# A nanobody for an ABM domain: fitting side chains to a mixed surface

The site on this ABM domain-containing protein from Sphingobacteriaceae puts nonpolar side chains close to amides and charged groups. A binder must cover the former without leaving the latter buried and unpaired. All structures here are computed, and every change in binding is a prediction, not a measurement.

Target: MKTVKVTYTVQPSFVEQNKVNVATFINDLKKLNNPNLRYGAFLKEDGKTFVHISSFKNEDVQKVLFELPSFIEFQKQRDNSGLELEPQIETLDHIATTAPTLD

Starting nanobody: QVQLVESGGGSVQPGESLRLSCQASGRISDLNSVAWYRQAPGKQRELVARIFGSGVTKYGDSAWGRFTISRDNTRNTVYLQMTSLNVEDTAVYYCNGRKFVPGSLDEYDDYWGRGTQVTVSS

The two are predicted to dock like this:
Amino acid sequence: MKTVKVTYTVQPSFVEQNKVNVATFINDLKKLNNPNLRYGAFLKEDGKTFVHISSFKNEDVQKVLFELPSFIEFQKQRDNSGLELEPQIETLDHIATTAPTLD
Amino acid sequence: QVQLVESGGGSVQPGESLRLSCQASGRISDLNSVAWYRQAPGKQRELVARIFGSGVTKYGDSAWGRFTISRDNTRNTVYLQMTSLNVEDTAVYYCNGRKFVPGSLDEYDDYWGRGTQVTVSS
Repeated sequence: MKTVKVTYTVQPSFVEQNKVNVATFINDLKKLNNPNLRYGAFLKEDGKTFVHISSFKNEDVQKVLFELPSFIEFQKQRDNSGLELEPQIETLDHIATTAPTLD
Repeated sequence: QVQLVESGGGSVQPGESLRLSCQASGRISDLNSVAWYRQAPGKQRELVARIFGSGVTKYGDSAWGRFTISRDNTRNTVYLQMTSLNVEDTAVYYCNGRKFVPGSLDEYDDYWGRGTQVTVSS
């Protein structure tokens, strides 16, 4: 199992649109109902820095996310918006979770 | 594959203006952003200005108040209007295009032009 944390900062004027775009692809992930994929998106106190935390059983599961049209559209709009800070990507090893494991 | 071709470079005297042009072989609107970089002899390449698909712009310290980046999708061209040029602006100016790679963990393809020389001397 792999966990990925992505942190990025959008322009203040793009924050509300980014929230809409994130909600859209997460709703599509809910419809897929894949038990091997978990995804959460969060906003820092500055109101413009987003943190996405996702966990995947393996690379094949991660590919499901990358091929999702609404996720691709989210990435395109975010990257076109003029980011204040580009995405910072951290890969984390899983230790423990209270939810059922992805293994 | 996107090809970028710069033009508009040349020799000018201090205080004069130049407009650089960057034209893309494909649609410039397919790029997430387009930028101008410059490299003076013996120095590292530095950002001058970047324009995003949204129209948002960013400027490097060297451009402070003197340079303007703009995009014309009809002409498929990005411009750098340079005013109040000084000797320190002498460099090769490069057009850079950045295109998002679909289905990746935030990867981009970078495209570079061959550059156009700007020389400021009395």

Numbering runs sequentially along each chain, not by an antibody scheme. All mutations are in the nanobody, and each variant is compared with the template, the best design so far.

## The CDR2 and CDR3 loops

F100P/L105V/Y108S, all in CDR3, is predicted to be damaging. It removes aromatic rings and shortens a leucine, but neither the starting design nor this variant docks convincingly, so no contact can be blamed.

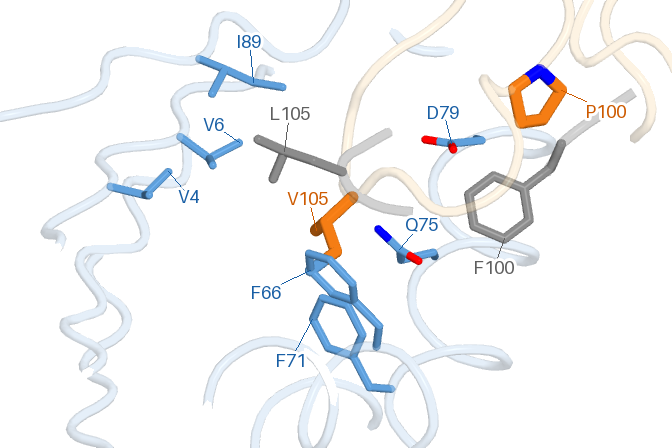
L105V and F100P near target Val6, Phe66 and Gln75, with old side chains gray, new ones orange and target residues blue. These views use one predicted model apiece and draw its polar contacts as dashes; the text follows the consensus of the predictions, so the two can differ.

For G53Q/G103P/L105F, the predicted effect is negative. Flexible glycines disappear from CDR2 and CDR3, and position 105 becomes aromatic, without a reliable pose emerging.

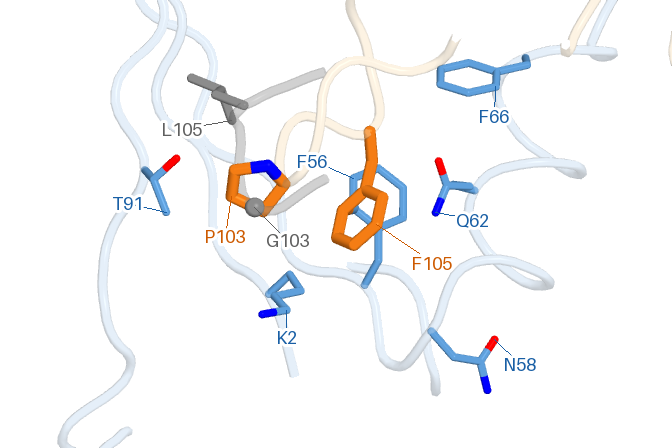
L105F and G103P near target Phe56, Gln62 and Phe66, with the old binder overlaid on the new pose.

F52P/F100A/S104N is predicted to be damaging too. Each of these loops loses a phenylalanine, and with it potential packing surface, but the placement remains too uncertain to interpret.

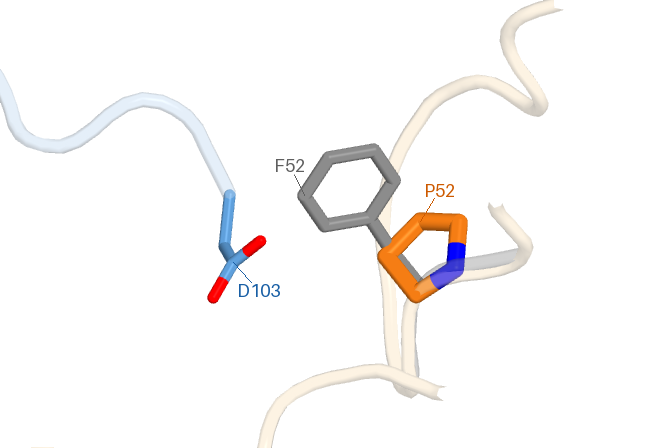
F52P near target Asp103, with the old binder overlaid on the new pose.

The predicted effect of F52S/P102V/S104T is negative. A small polar group replaces the CDR2 ring and CDR3 gains branched side chains, again with no dependable binding mode.

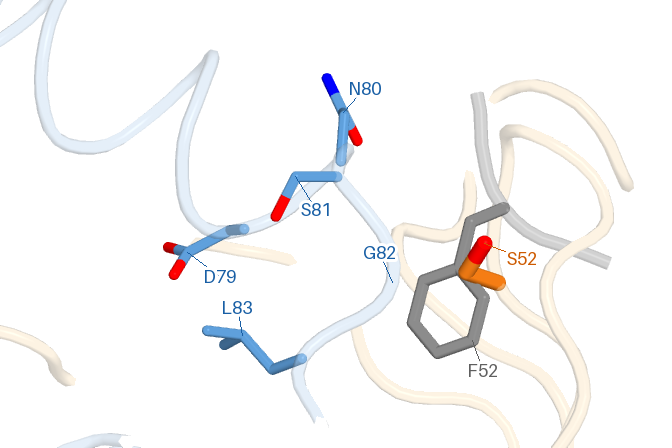
F52S beside target residues Asp79 to Leu83.

F52Y/G53A/S104Y is predicted to be advantageous and becomes the template. A defined pose appears: in CDR2, Tyr52 rests on target Gly82 and Ala53 on target Asn80, while the backbone of Tyr104 in CDR3 hydrogen-bonds to target Gln75. Glycine leaves an exposed backbone that suits a flat ring, although no single mutation can take the credit.

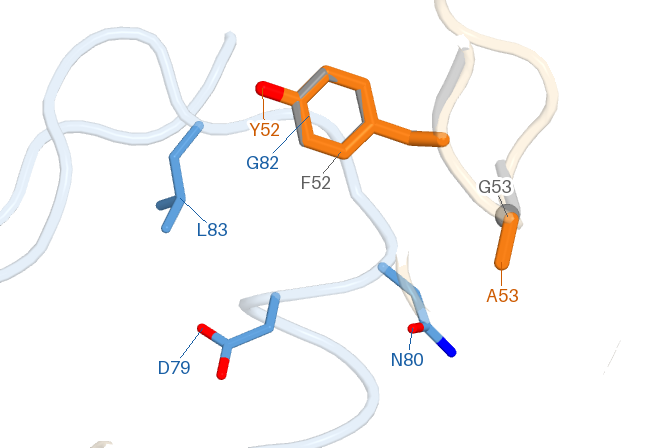
F52Y and G53A beside target Asp79, Asn80, Gly82 and Leu83.

## Around target Asn80

A53K is predicted to be damaging. The template's methyl group lies against target Asn80, whereas with lysine the pose becomes unreliable. A long, charged chain may be hard to accommodate there.

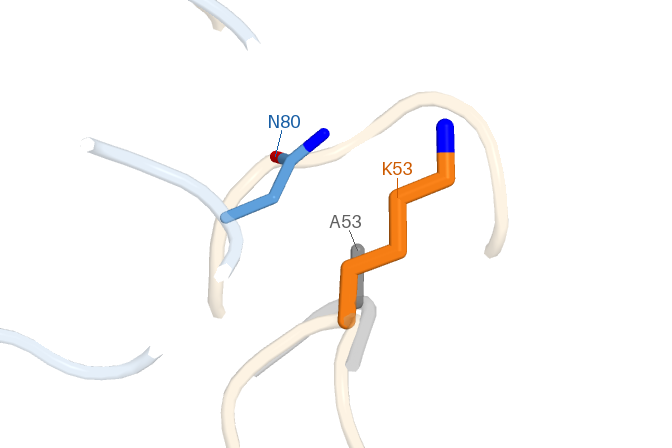
A53K beside target Asn80.

With N32K/A53N/P102L, the predicted effect is strongly negative, and no credible pose remains. In the template, Asn32 of CDR1 hydrogen-bonds to target Asn80, Ala53 touches the same residue, and Pro102 sits on target Ile72. All these supports change together, so their shares cannot be separated.

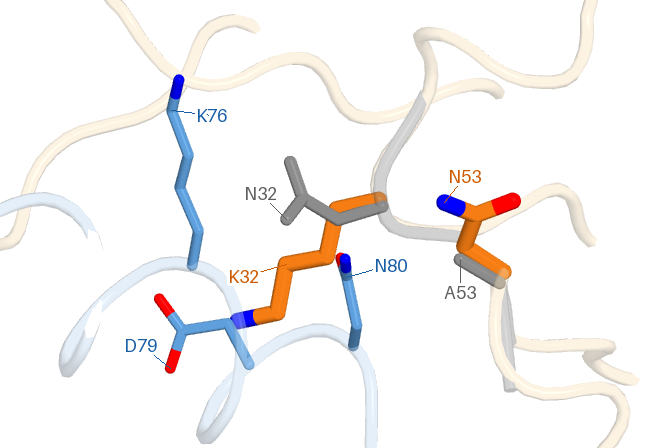
N32K and A53N near target Lys76, Asp79 and Asn80, with the variant overlaid on the earlier pose.

## CDR3 along the target's helices

G103A is predicted to be damaging. Either residue only grazes target Phe66, but the neighbors shift: Tyr104 loses its backbone bond to target Gln75, and Leu105 leaves target Val6. New contacts from Asn32 to target Asp79 and Asp106 to target Gln75 do not compensate. Glycine may permit a loop shape that alanine disfavors.

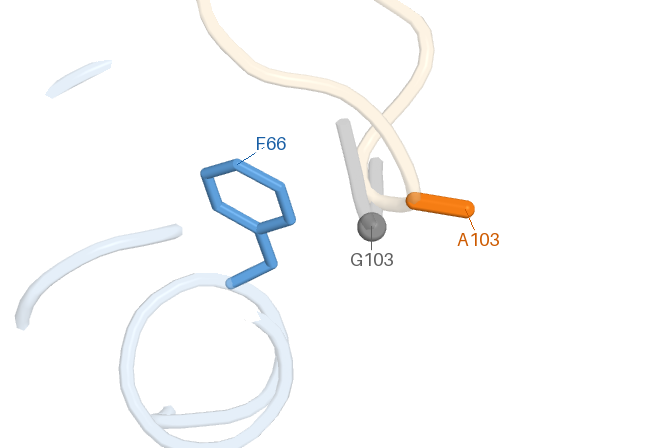
G103A beside target Phe66.

Adding a hydroxyl through F100Y has a negative predicted effect. Phe100 lies across target Gln75 and Lys76; tyrosine hydrogen-bonds to Gln75 and trades the Lys76 contact for Asp79. The Tyr104 backbone bond is lost, although an unfavorable approach between binder Asp106 and target Asp79 also disappears. These mixed changes offer no clear cause.

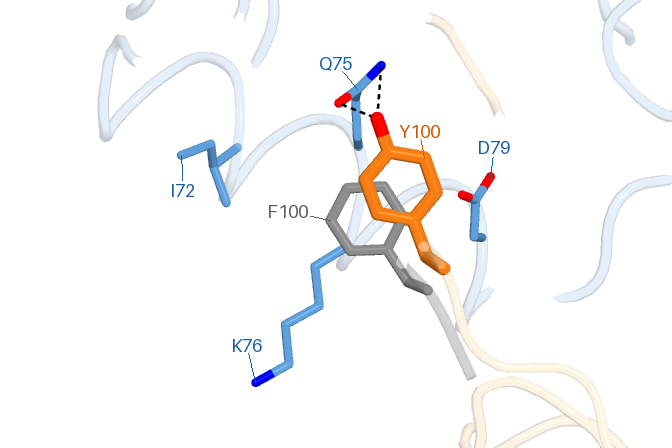
F100Y among target Ile72, Gln75, Lys76 and Asp79.

F100H/Y104R/L105I is predicted to be tolerated, leaving the template in place. His100 hydrogen-bonds to target Gln75 but gives up Lys76, and Arg104 merely brushes Phe66 and Gln75, without the earlier backbone bond. Ile105 keeps target Phe66 and Ile89 while exchanging Val6 for Val4. Pro102 leaves target Ile72, but new hydrogen bonds from Tyr52 to the target's Leu83 backbone and from Asp106 to Gln75 may offset the losses.

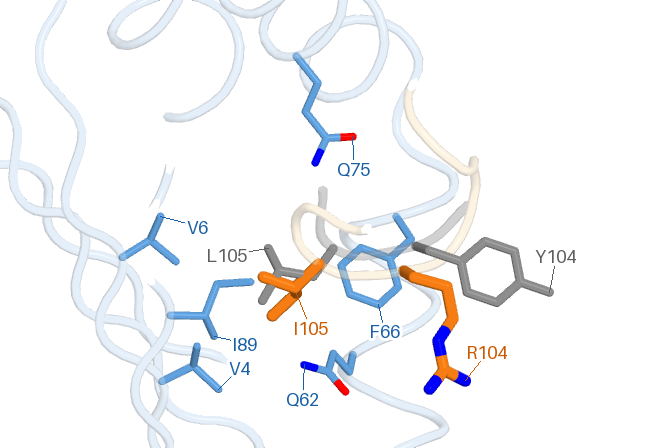
L105I and Y104R near target Val4, Val6, Phe66, Gln75 and Ile89.

## CDR1 and CDR2 at target Asp79 to Gly82

N32K alone is predicted to be damaging. Lysine abandons the hydrogen bond to target Asn80 and forms a salt bridge with target Asp79, which binder Tyr108 no longer touches or bonds to. Phe100 gains contact with target Ile72. The new charge pair may not repay the cost of stripping water from its partners.

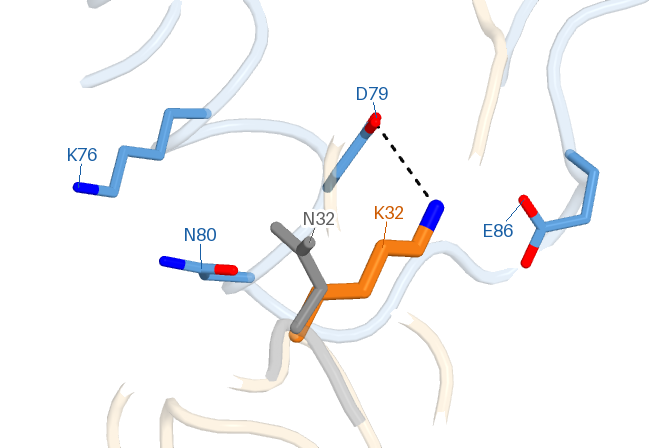
N32K near target Lys76, Asp79, Asn80 and Glu86.

The predicted effect of N32S/V56F/G103P is negative. Ser32 preserves the bond to target Asn80, Phe56 in CDR2 adds target Gln11 to valine's Gly82 contact, and Pro103 settles against target Phe66. However, Tyr104 loses its backbone bond and Leu105 leaves target Val6 and Ile89. The resemblance to G103A suggests that replacing the glycine is responsible, though this variant cannot isolate it.

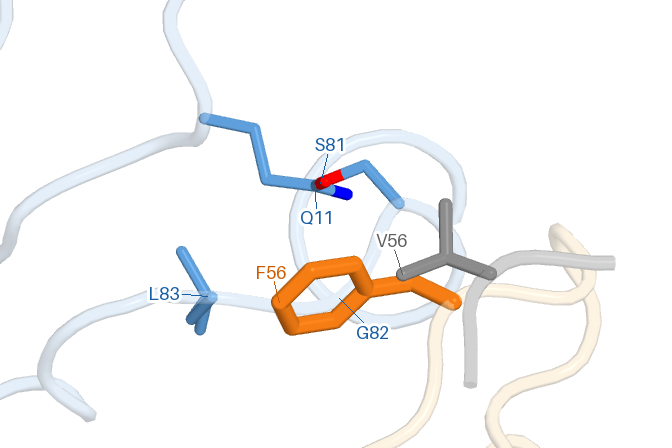
V56F beside target Gln11, Ser81, Gly82 and Leu83.

A53I is predicted to be tolerated, and the template keeps alanine. Isoleucine likewise rests on target Asn80, while Asn32 redirects its hydrogen bond from that residue to the target's Asp79 backbone and Phe100 reaches target Ile72. Position 53 apparently has room for a larger nonpolar group, so lysine's problem is more likely charge or reach than bulk alone.

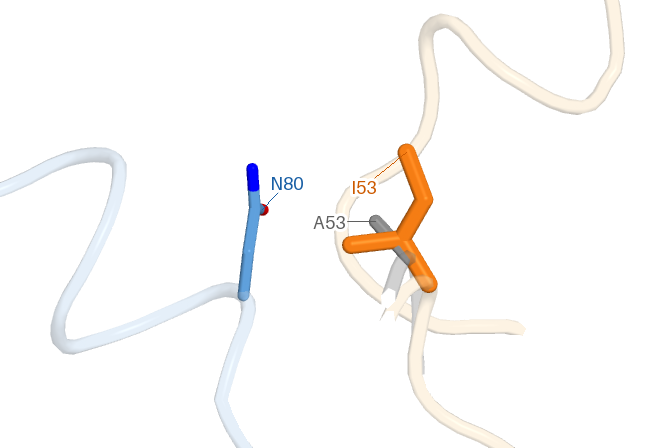
A53I beside target Asn80.

## The approaches to target Phe66 and Asp79

Y104W is predicted to be damaging. Tyr104 bonds to target Gln75 through its backbone, which tryptophan could in principle also do, yet the pose is no longer trustworthy. Since flexible arginine is tolerated in combination, the broad, rigid indole may be the obstacle.

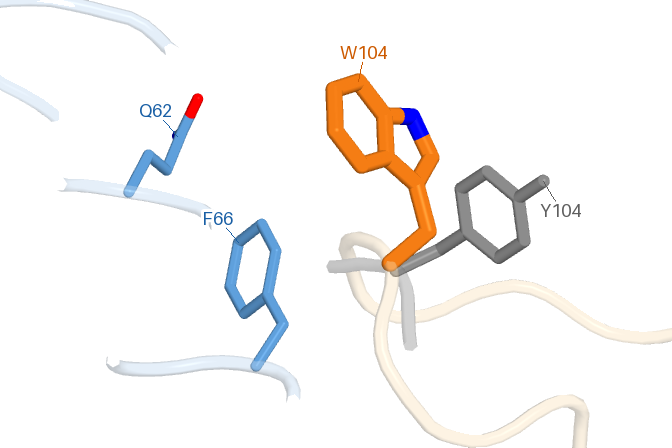
Y104W near target Gln62 and Phe66.

For L105Y, the predicted effect is strongly positive, and this variant becomes the template. Leucine touches target Val6, Phe66 and Ile89; tyrosine retains these, adds Val4, and hydrogen-bonds to Gln62, while its backbone bonds to Arg78. Neighboring Tyr104 now packs against target Phe66, though binder Asp106 loses its salt bridge with Arg78. Tyrosine seems to suit both parts of this patch, with a ring for the nonpolar floor and a hydroxyl for the polar rim.

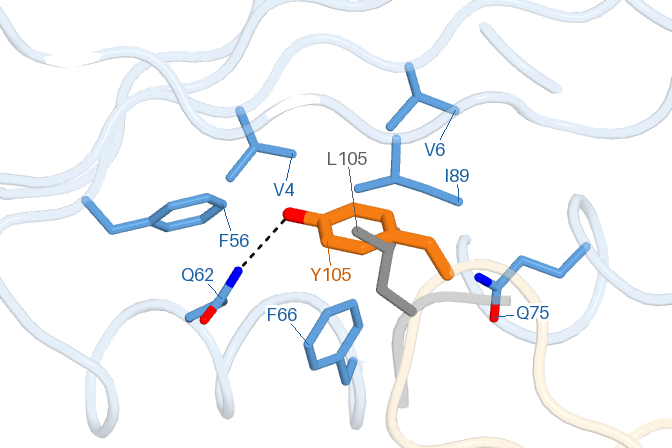
L105Y among target Val4, Val6, Phe56, Gln62, Phe66 and Ile89.

N32Y is predicted to be advantageous and is carried forward. The hydrogen bond to target Asn80 gives way to a ring lying across both Asp79 and Asn80. As with lysine, Phe100 gains target Ile72 and Tyr108 loses its hold on Asp79, so those shifts do not explain the opposite outcomes. Broad, uncharged packing is the likelier source of the benefit.

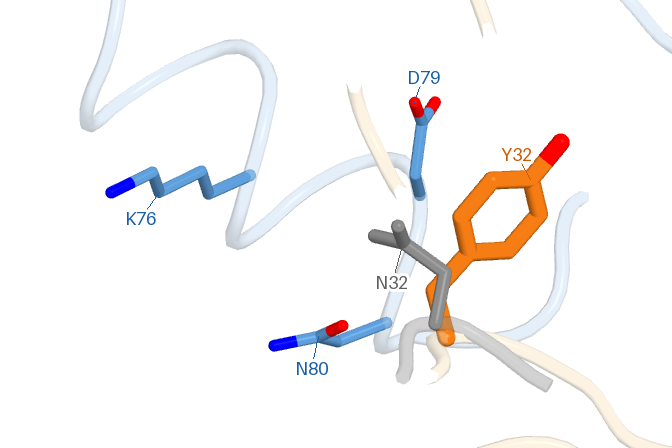
N32Y near target Lys76, Asp79 and Asn80.

## What this target wants

The best design carries N32Y/F52Y/G53A/S104Y/L105Y. It has a confidently modelled interface and is predicted to bind far better than the start.

Final nanobody: QVQLVESGGGSVQPGESLRLSCQASGRISDLYSVAWYRQAPGKQRELVARIYASGVTKYGDSAWGRFTISRDNTRNTVYLQMTSLNVEDTAVYYCNGRKFVPGYYDEYDDYWGRGTQVTVSS

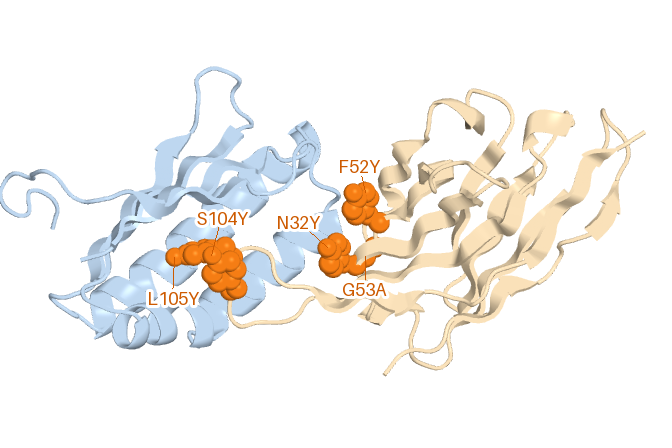
The final complex, with the target pale blue, the binder pale orange and side chains that differ from the start as orange spheres.

In CDR3, the predictions favor tyrosine at 105, covering target Val4, Val6, Phe66 and Ile89 while bonding to Gln62. Around it, they favor Tyr104 against target Phe66, a flexible Gly103, and Phe100 across target Ile72, Gln75 and Lys76. Pro102 on target Ile72 and Asp106 on target Pro87 and Ile89 complete this side, though neither is tested alone.

On the other side, they favor a neutral aromatic ring at 32 over target Asp79 and Asn80, alanine or isoleucine at 53, and Tyr52 against target Gly82, the last supported only in combination. Ser54 hydrogen-bonds to the target backbone at Asn80 and Ser81, Lys58 does so at Leu83, and Val56 packs against target Gln11 and Gly82.

The predictions argue against lysine at 32 or 53, tyrosine at 100, tryptophan at 104 and replacing Gly103. A new salt bridge or hydrogen bond is not enough by itself here: the single mutations with a predicted benefit both widen the packing with an uncharged ring.